Antibody Fv design against an ABC transporter from unclassified Lysobacter

Target sequence (possibly a single domain of the protein): MITLRTLGMMAAALMVSACGILPAKQDITLYDLPTNVTPDASWSHTDAQITVRRPSGLGLIDSSRILVRPTPNELQVYAGAAWVDSAPEVIQSAVVQLLEDSDATRTTLRRGGGVKGEFELLMDIRHFEADYSGASTPTVVVEISAKLVNNAARGVVENRVFRATAPAAGTDVAQVVAAFDRALSKASFDIAGWTLQNAR

Starting Fv, with heavy chain (HC) and light chain (LC) each numbered sequentially: VH: EVQLQESGPGLVKPGGSLSLSCAASGFTFSDYYMSWVRQTPERGLEWVAYIENSGGTYYAPSTVKGRFTVSRDNAKNTLYLQMNSLTSEDTAVYYCAASYPFKPGLLRYWGQGTLVTVSS VL: DIQMTQSPASLSASVGDRVTITCRASENIDNDLAWYQQKPGKSPKLLVYNADMRLEGVPSRFSGSGSGTDFSLTISSLQPEDFATYYCQHSKSVPPTFGSGTKLEIK

Backbone model:
């Protein structure tokens, strides 16, 4: 038999639990990756129009969750943290921004749009995660399979896997996000240069 | 056009000191990591030190004794290397070089080099 | 420190020849490998980064390959201007270190 005092304690416990689990959305920190990368002055210039397609990713990669691999067999997410957009869109924006900031100003770029360019850059995200690999602090791994497609003439022009890593200064989410910024900066620089070199 | 120019050649006696400078132009100096690299016929290319755009410094083990100090002046677009307690093993051509922060070891731009001779 | 073992130390070849220079890292450096060309009296010049990415203006006869610990630079048809010393260098960690160089000489 539940007494009125026991019922009140259970209701208070539920209220405390509800307040303690009140939407994590109110406590979620949103992170952006500015990827302030300077284009290389020697990168190729092209009159070709280049469309950057929204990258593909399986499972949790195609989300706004910040991924962590505490052990080789576990893939988890950081609590209380998310990207401002989904990871594919964050990556797409980094590559688009860099191509636009280069001297290839005649390049047509789109984010998720319908307009076809002469070339399309297709990206498949293999890894976008903080990876501990038995260490006390994680290393961020960005691994992207890229294909450049010529829509008018030839199908796939080139393909290549880009892998970039950056160690985090510690285990705090902000420190890990700083490492994501460095790794994505490295990967996006390499993808942009490769794209311009081959979009001819 | 990116240009890096080291100070002119130096001749110094063993135990002496020399300060090198590198003037940079054609890029936003404060956005780059800067390095010193030296070269001899016997040892080839050897990374000496680099300095982050924010001032953090890193030295090769060969400088572990604290003889060399790298610094930069972003307002003057100039990189410096202070070399103290020099020995004949420090005789080399010294280059300055620039890297992107996200690729700190990649030596994208090089100066022409300056000869430092340490002899009696 | 990561050690870079480069071979051969010197190589004689004729214009039109195909040559390959190798570089081995003492531990995994992923693709953080660069190749530099140096002509006598000049500073090194970056040719290839990320193991196989040519800088704009580098002739297509230069081709880098490899990942992990084993890397190579191939020149598919030597030209007179290619006779120089070539260095590999890792940028995986601090300190970045160089191979001992390969002097490519005209036969």
């Amino acid at each position: 038999m539940i007494t009125l005092r026991t019922l009140g304690m259970m209701a208070a416990a539920l209220m405390v639990s509800a307040c303690g689990i009140l939407p994590a959305k109110q406590d979620i920190t949103l992170y952006d990756l500015p990827t302030n990368v300077t284009p290389d002055a020697s990168w190729s210039h092209t009159d070709a129009q280049i469309t950057v397609r929204r990258p593909s990713g399986l499972g949790l990669i195609d989300s706004s969750r910040i991924l962590v691999r505490p052990t080789p067999n576990e893939l988890q997410v950081y609590a209380g943290a998310a990207w401002v957009d989904s990871a594919p869109e964050v990556i797409q924006s980094a590559v688009v921004q860099l191509l636009e900031d280069s001297d290839a100003t005649r390049t047509t770029l789109r984010r998720g749009g319908g307009v076809k360019g002469e070339f399309e850059l297709l990206m498949d995200i293999r890894h976008f995660e903080a990876d501990y690999s038995g260490a006390s602090t994680p290393t961020v791994v960005v691994e992207i399979s890229a294909k450049l497609v010529n829509n008018a003439a030839r199908g796939v022009v080139e393909n290549r896997v880009f892998r970039a890593t950056a160690p985090a200064a510690g285990t705090d989410v902000a420190q890990v996000v700083a490492a994501f910024d460095r790794a994505l900066s490295k990967a996006s620089f390499d993808i942009a240069g490769w794209t311009l070199q081959n979009a001819r | 056009e990116v240009q890096l120019q080291e100070s002119g050649p130096g001749l110094v006696k063993p135990g002496g000191s020399l300060s090198l400078s590198c003037a940079a132009s054609g890029f936003t100096f404060s956005d780059y990591y800067m390095s010193w690299v030296r070269q001899t016929p016997e040892r080839g290319l050897e990374w000496v030190a680099y300095i982050e755009n924010s001032g953090g410094t890193y030295y090769a083990p060969s400088t572990v004794k604290g003889r060399f100090t790298v610094s930069r002046d972003n307002a003057k677009n100039t990189l410096y290397l202070q070399m103290n307690s020099l020995t004949s093993e420090d005789t080399a051509v010294y280059y300055c070089a620039a890297s992107y922060p996200f690729k700190p070891g990649l030596l994208r731009y090089w100066g022409q080099g300056t000869l430092v001779t340490v002899s009696s | 420190d990561i050690q870079m073992t480069q071979s051969p130390a010197s190589l004689s070849a004729s214009v039109g020849d195909r040559v390959t220079i190798t570089c081995r890292a003492s531990e995994n450096i992923d693709n953080d490998l660069a190749w530099y060309q140096q002509k006598p009296g000049k500073s090194p010049k970056l040719l290839v980064y990320n193991a196989d990415m040519r800088l704009e203006g580098v002739p297509s006869r230069f081709s880098g390959s490899g990942s992990g610990t084993d890397f190579s630079l191939t020149i598919s048809s030597l030209q007179p201007e290619d006779f120089a010393t070539y260095y590999c260098q890792h940028s995986k960690s601090v300190p970045p270190t160089f191979g001992s160089g390969t002097k490519l000489e005209i036969k």

All structures and binding effects described here were computed, and none was measured.

Trial 1. HC Y32A, HC Y109R and LC D52F were applied to the starting design, the first reference. HC Tyr32 had grazed target Thr38, HC Tyr109 had grazed target Asp40 and Ala41, and LC Asp52 in CDR-L2 had formed a salt bridge with target Arg160. The set was a large predicted loss for binding. No reliable complex emerged. Losing the salt bridge was a plausible cause, but either tyrosine could also have mattered.

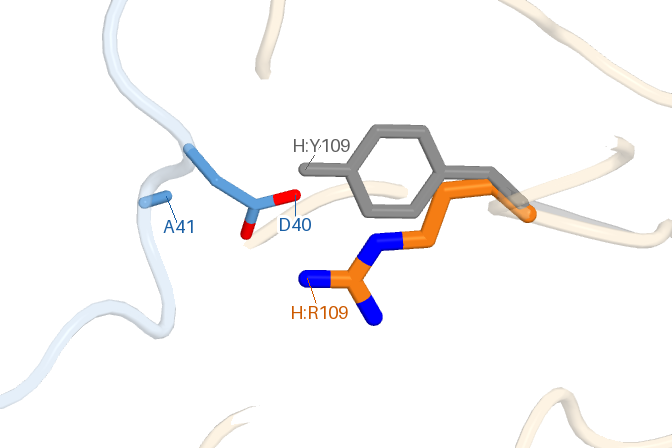
HC Y109R near target Asp40 and Ala41, with the variant overlaid on the earlier pose; in the close-ups, the old side chain is gray, the new one orange and target residues blue. In every panel, a dashed line is a polar contact in that particular model; some don't hold up in repeat predictions, and the text doesn't count them.

Trial 2. HC R108G was paired with LC D52F. HC Arg108 in CDR-H3 had packed and formed a salt bridge with target Asp40 and hydrogen-bonded to target Ser42, while LC Asp52 had paired with target Arg160. We expected this variant to bind far more weakly than the reference. Its placement was again uncertain. Neither glycine nor phenylalanine could replace a charge pair, and the damage could not be divided between them.

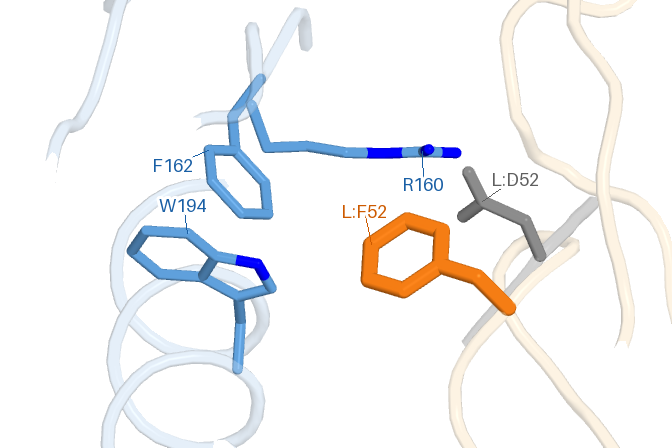
LC D52F with target Arg160, Phe162 and Trp194.

Trial 3. The edits were HC Y100R and HC K103Y in CDR-H3, and LC N50D in CDR-L2. HC Tyr100 had rested against target Thr38, Asp40 and Phe189, hydrogen-bonding to Asp40. HC Lys103 had packed against target Lys186 and Phe189 and paired with Asp190. LC Asn50 had hydrogen-bonded to target Asp190 and, through backbone, to Arg160. With these edits, the Fv was predicted to bind better, and it became the reference. HC Arg100 hydrogen-bonded to target Thr38 and the backbone of Thr38 and Pro39. HC Tyr103 lay against target Lys186, which formed a salt bridge with LC Asp50, although that aspartate sat near the like-charged target Asp190. New backbone bonds and better charge matching at Lys186 may have outweighed the lost contacts, including LC Tyr49 on target Phe189.

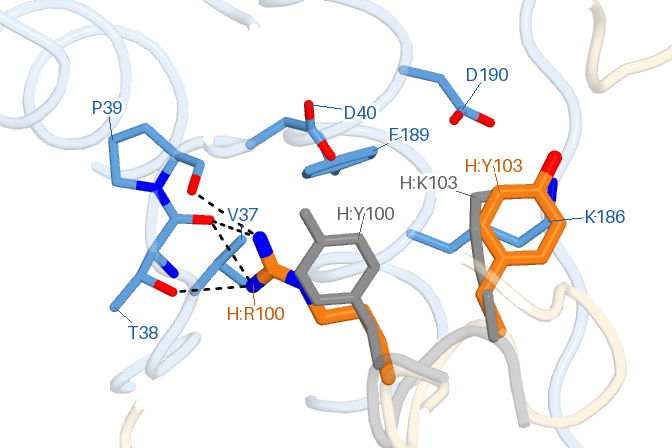
HC Y100R and K103Y with target Thr38, Pro39, Asp40, Lys186, Phe189 and Asp190.

Trial 4. HC R108Q alone replaced the arginine that had formed a salt bridge with target Asp40. Computed binding deteriorated against the reference. HC Gln108 still hydrogen-bonded to Asp40. Elsewhere, LC Asp32 gained a salt bridge with target Lys186, and HC Arg100 lost a hydrogen bond to target Thr38. A neutral donor seemed a poor substitute for a positive charge beside this carboxylate.

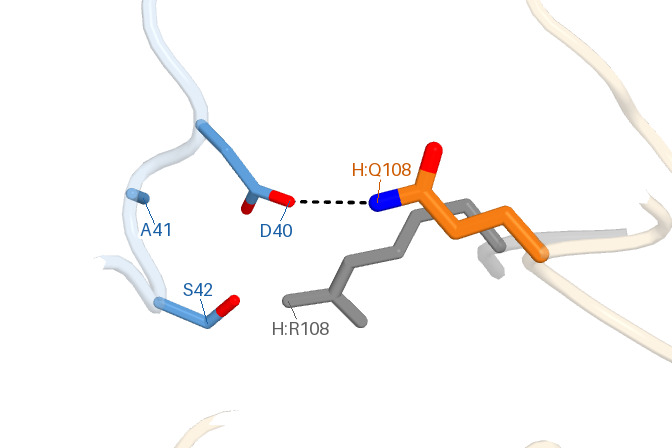
HC R108Q with target Asp40, Ala41 and Ser42.

Trial 5. HC R100Y, HC Y103I and LC Y49L were combined. HC Arg100 had bonded to the target loop at Thr38 and Pro39, HC Tyr103 had packed against target Lys186, and the framework residue LC Tyr49 had only brushed target Phe189 and Asp190. The combination was a large loss for modelled binding. HC Ile103 and LC Leu49 kept much the same contacts, while HC Tyr100 returned to target Asp40 and Phe189. The missing arginine bonds were the most visible explanation, though that edit was not isolated.

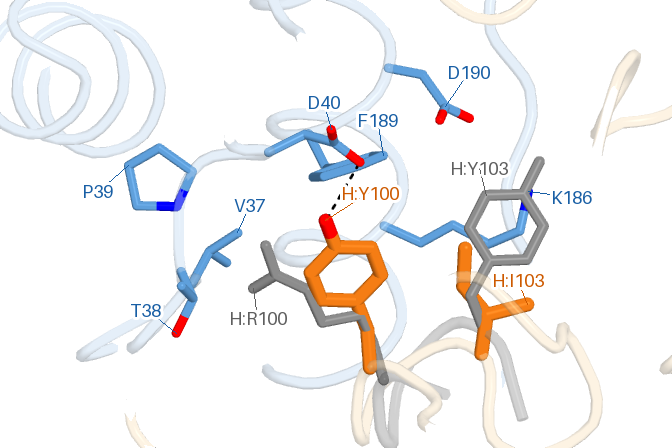
HC R100Y and Y103I with target Thr38, Pro39, Asp40, Lys186 and Phe189.

Trial 6. HC R108Y came with LC M53D. HC Arg108 had paired with target Asp40, and LC Met53 in CDR-L2 had lain against target Arg160 and Trp194. Expected binding was much weaker than the reference's. The variant had no dependable pose. Tyrosine removed a complementary charge, and aspartate replaced a flexible nonpolar chain beside an aromatic ring, so either could have been costly.

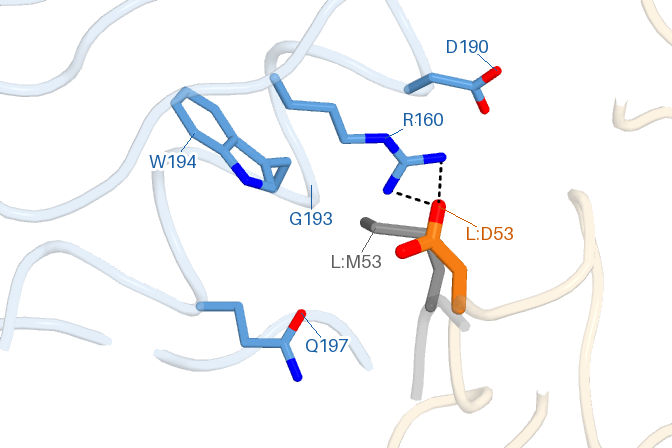
LC M53D with target Arg160, Asp190, Trp194 and Gln197.

Trial 7. HC S54D in CDR-H2 accompanied LC R54L in CDR-L2. HC Ser54 had made no lasting contact, and LC Arg54 had made a backbone hydrogen bond with target Gln197. With both edits, the Fv was predicted to bind better and became the reference. HC Asp54 stayed out of steady contact, and LC Leu54 only skimmed Gln197. However, LC Glu56 gained contacts with target Leu196 and the Ser44 backbone, and LC Gly57 made a backbone hydrogen bond with Gln197. This suggested an indirect benefit from resettling the light-chain loop, without establishing which edit was responsible.

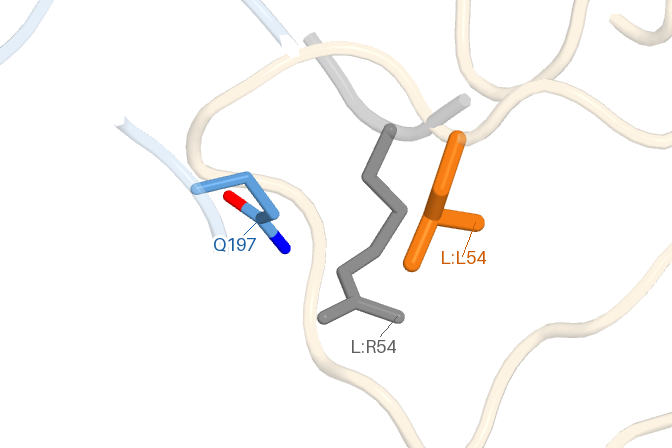
LC R54L beside target Gln197.

Trial 8. The edits were HC R100V, LC D52G and LC L54I. HC Arg100 had hydrogen-bonded to target Thr38 and its backbone, LC Asp52 had paired with target Arg160, and LC Leu54 had lightly touched target Gln197. Computed binding fell far below the reference. No trustworthy pose was obtained. Valine and glycine lacked the polar groups that had held separate parts of the target, a likelier cause than the conservative isoleucine swap.

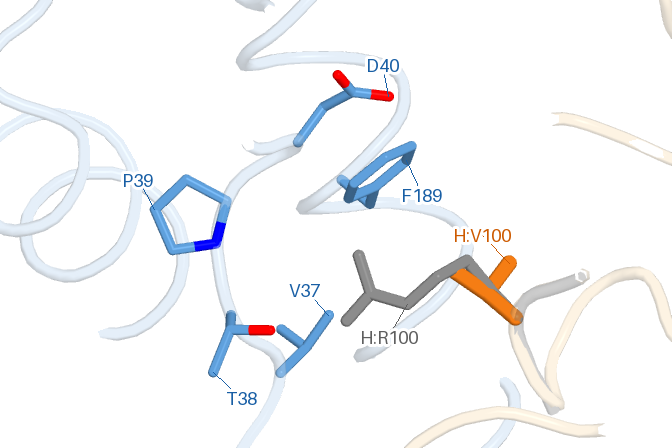
HC R100V, overlaid on the earlier pose, with target Val37, Thr38, Pro39, Asp40 and Phe189.

Trial 9. HC D31N, LC D50E and LC E56P were tested together. HC Asp31 in CDR-H1 had grazed target Thr38, and LC Asp50 had paired with target Lys186 close to Asp190. LC Glu56 in CDR-L2 had hydrogen-bonded to target Ser44, formed a salt bridge with Arg200 and packed against Trp43, Leu196 and Gln197. The set was a predicted loss for binding. HC Asn31 made no steady contact, and LC Glu50 behaved like the aspartate. LC Pro56 retained only Trp43, while LC Gly57 and Val58 lost their backbone bonds with target Gln197. Proline, rigid and without a polar side chain, was the leading suspect.

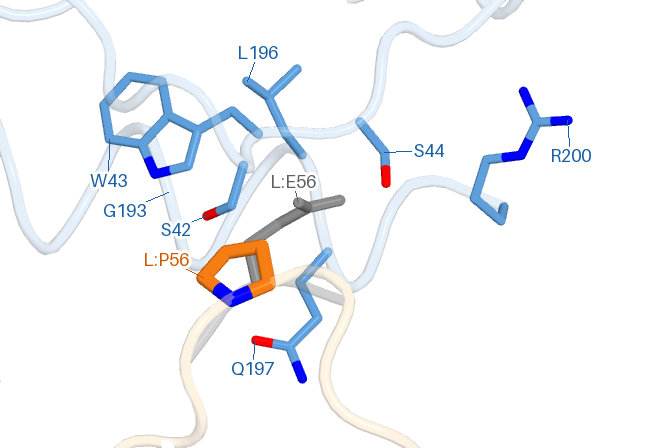
LC E56P with target Trp43, Ser44, Leu196, Gln197 and Arg200.

Trial 10. HC D31V, HC R108S and LC D52E were combined. HC Asp31 had brushed target Thr38, while HC Arg108 and LC Asp52 had formed salt bridges with target Asp40 and Arg160, respectively. We expected far weaker binding than the reference's. The complex could not be placed reliably. Serine's lack of charge and reach fitted trial 4, although the valine or the longer glutamate may have contributed.

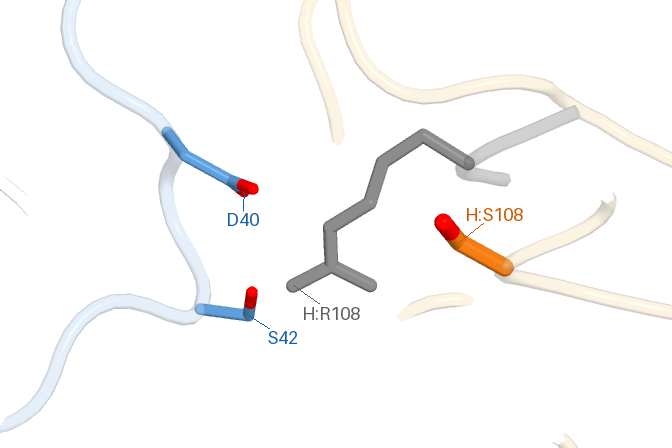
HC R108S with target Asp40 and Ser42.

Trial 11. LC D52N alone neutralized the aspartate that had paired with target Arg160. The Fv was predicted to bind about equally well, and the reference was kept. LC Asn52 hydrogen-bonded to Arg160, including through backbone, while LC Met53 lost its packing against target Trp194. The charge therefore appeared dispensable when a similarly sized polar side chain maintained the contact.

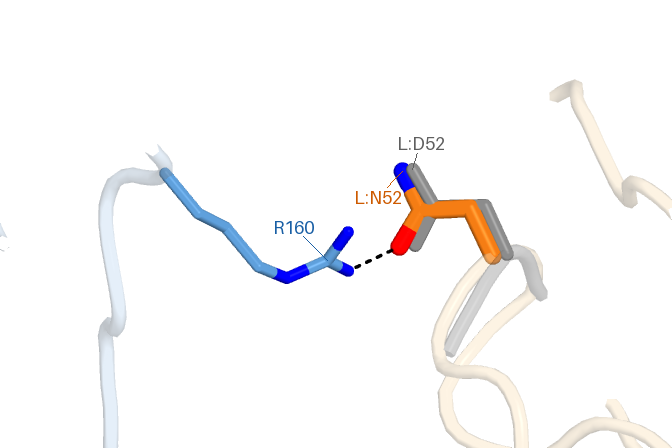
LC D52N beside target Arg160.

Trial 12. HC F102L was paired with LC L55W. HC Phe102 in CDR-H3 had packed against target Val37 and the helix residues Ser185, Lys186 and Phe189. LC Leu55 in CDR-L2 had made only glancing contact with target Gln197. Modelled binding deteriorated sharply against the reference. No convincing pose remained. Leucine may have underfilled the space occupied by the flat ring, or the bulky tryptophan may have disturbed CDR-L2.

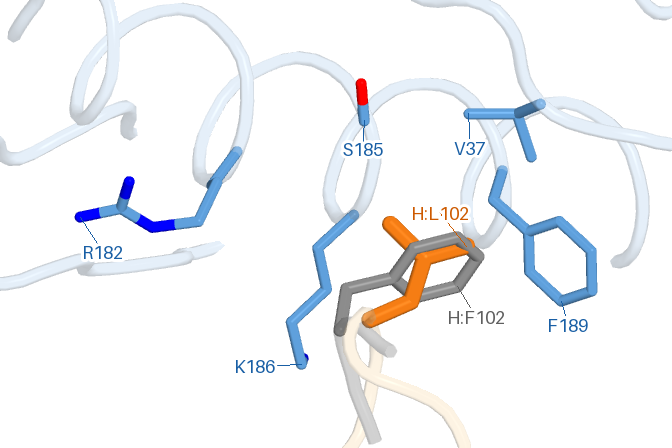
HC F102L with target Val37, Arg182, Ser185, Lys186 and Phe189.

Trial 13. LC Y49S alone shortened the framework tyrosine, which in the current reference had hydrogen-bonded to target Asp190. The edit was a predicted gain for binding and was carried forward. LC Ser49 made no persistent contact with the target, so the contacts did not explain the improvement. Removing the ring might have given neighboring loops more room.

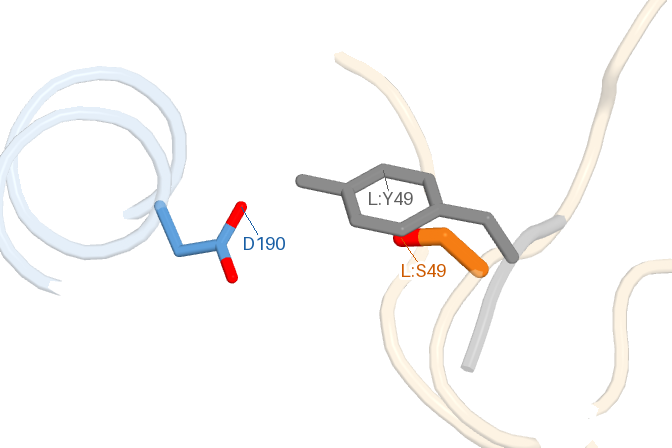
LC Y49S beside target Asp190.

Trial 14. HC Y103H accompanied LC D50S. HC Tyr103 had packed against target Lys186 and Asp190 and hydrogen-bonded to the latter. LC Asp50 had paired with Lys186 while lying near the negative charge of Asp190. We expected this variant to bind more strongly, and it became the reference. HC His103 kept the Lys186 packing, and LC Ser50 just touched Asp190. LC Asp32 took over the salt bridge with target Lys186, and LC Asn31 hydrogen-bonded to the backbone of target Arg163. Relieving repulsion while keeping Lys186 paired was a plausible reason, though the edits were not separated.

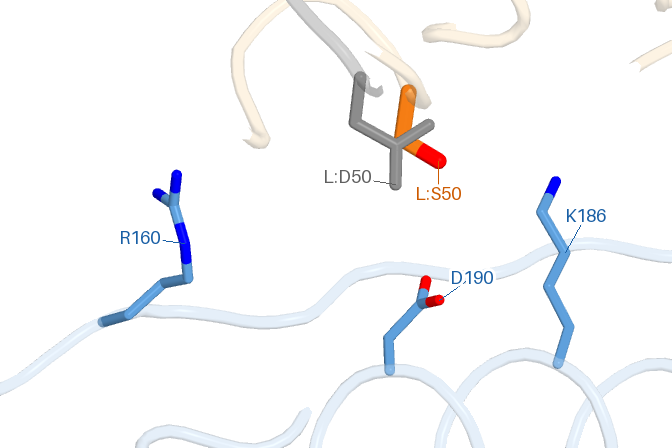
LC D50S with target Arg160, Lys186 and Asp190.

Trial 15. The edits were HC D31N and HC Y109G. In this reference, HC Asp31 had hydrogen-bonded to target Thr38, and HC Tyr109 in CDR-H3 to target Asp40 and Ser42. With these edits, the Fv was predicted to bind much worse. HC Asn31 only grazed Thr38, and HC Gly109 had no steady contact. HC Arg100 also lost a hydrogen bond to Thr38. Some new packing by HC Arg100 and Arg108 apparently could not replace the polar hold on this target loop.

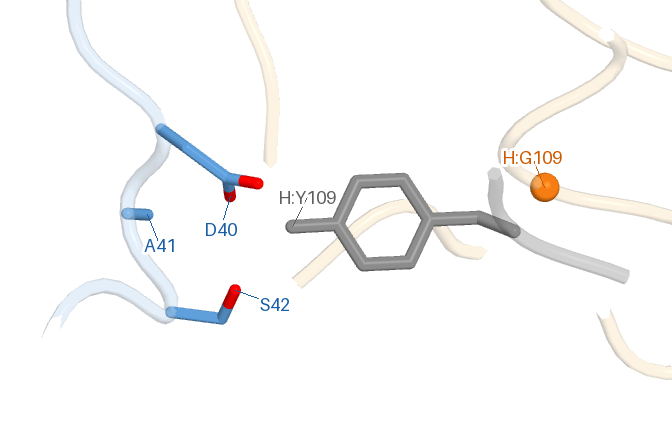
HC Y109G with target Asp40, Ala41 and Ser42.

Trial 16. HC F27Y came with LC E56R. HC Phe27 in CDR-H1 had brushed target Ala41, and LC Glu56 had packed against target Ser44 and hydrogen-bonded to it and its backbone. Computed binding declined from the reference. HC Tyr27 made no lasting contact. LC Arg56 instead packed against target Ser42 and Trp43 and bonded to His45 and the Trp43 backbone. LC Asp30 gained a salt bridge with target Arg163, but HC Asp31 and Tyr109 lost their hydrogen bonds. The pattern suggested a shift that loosened the heavy chain's hold.

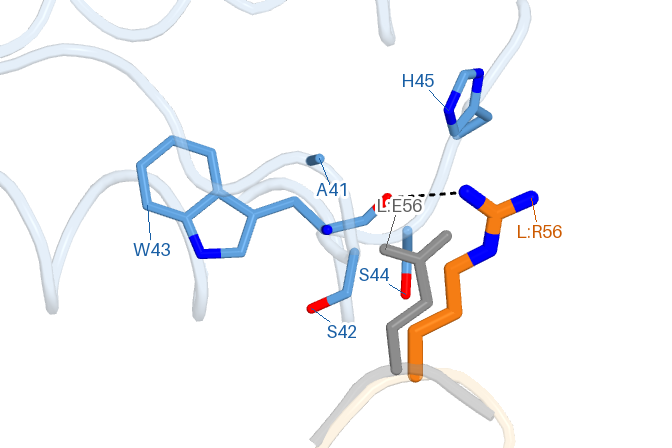
LC E56R with target Ser42, Trp43, Ser44 and His45, with the old binder overlaid on the new pose.

Trial 17. LC D52R alone reversed the charge of the aspartate that had paired with target Arg160. The edit was a predicted loss for binding. LC Arg52 merely packed against Arg160. HC Asp31 and Tyr109 again lost their hydrogen bonds, although LC Asp30 paired with target Arg163 and HC Arg108 bonded to target Ser42. Given that asparagine was tolerated, like-charge repulsion and lost hydrogen bonding were likelier causes than the missing negative charge alone.

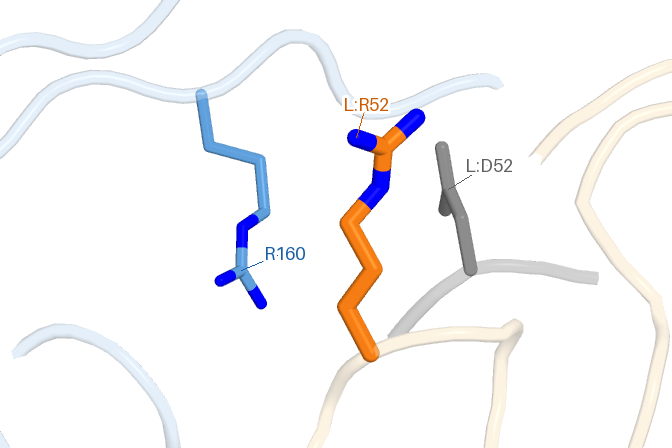
LC D52R beside target Arg160.

The best design was the reference from trial 14, carrying HC S54D, Y100R and K103H and LC Y49S, N50S and R54L. Its modelled interface was confident, and its predicted binding was far better than the start's.

Final sequence: VH: EVQLQESGPGLVKPGGSLSLSCAASGFTFSDYYMSWVRQTPERGLEWVAYIENDGGTYYAPSTVKGRFTVSRDNAKNTLYLQMNSLTSEDTAVYYCAASRPFHPGLLRYWGQGTLVTVSS VL: DIQMTQSPASLSASVGDRVTITCRASENIDNDLAWYQQKPGKSPKLLVSSADMLLEGVPSRFSGSGSGTDFSLTISSLQPEDFATYYCQHSKSVPPTFGSGTKLEIK

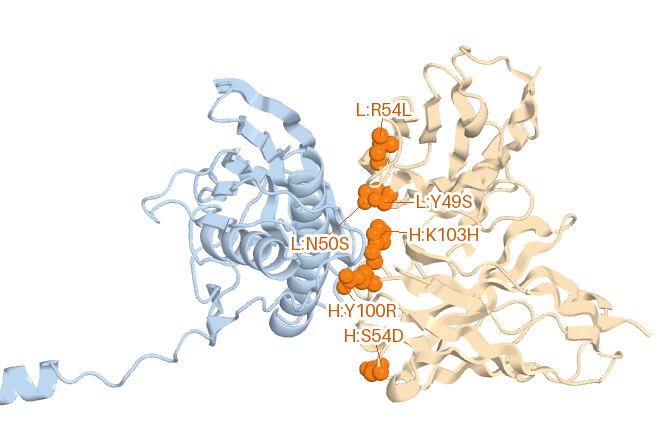
The whole final complex, with the target pale blue, the binder pale orange and side chains that differ from the start as orange spheres.

Along the target loop from Thr38 to Ser44, the predictions favored polar partners. These were HC Arg100 donating hydrogen bonds to Thr38 and Pro39, HC Asp31 bonding to Thr38, a positive HC Arg108 opposite Asp40, HC Tyr109 reaching Asp40 and Ser42, and LC Glu56 holding Ser44. Only the Arg108 preference was tested in isolation.

At the target helix, the predictions favored an aromatic HC Phe102 against Ser185, Lys186 and Phe189, with HC His103 packing on Lys186 and LC Asp32 balancing its charge. Small neutral residues suited LC 49 and 50 near target Asp190. On the target strand, Arg160 was best served by aspartate or asparagine at LC 52, with LC Met53 packed alongside and LC Asn31 bonding to the Arg163 backbone.

The predictions disfavored removing the charge at HC 108 or placing arginine at LC 52. With less certainty, because those edits came in groups, they also argued against shrinking HC Phe102 or Tyr109, replacing HC Arg100 or LC Glu56, and putting an acid at LC 53.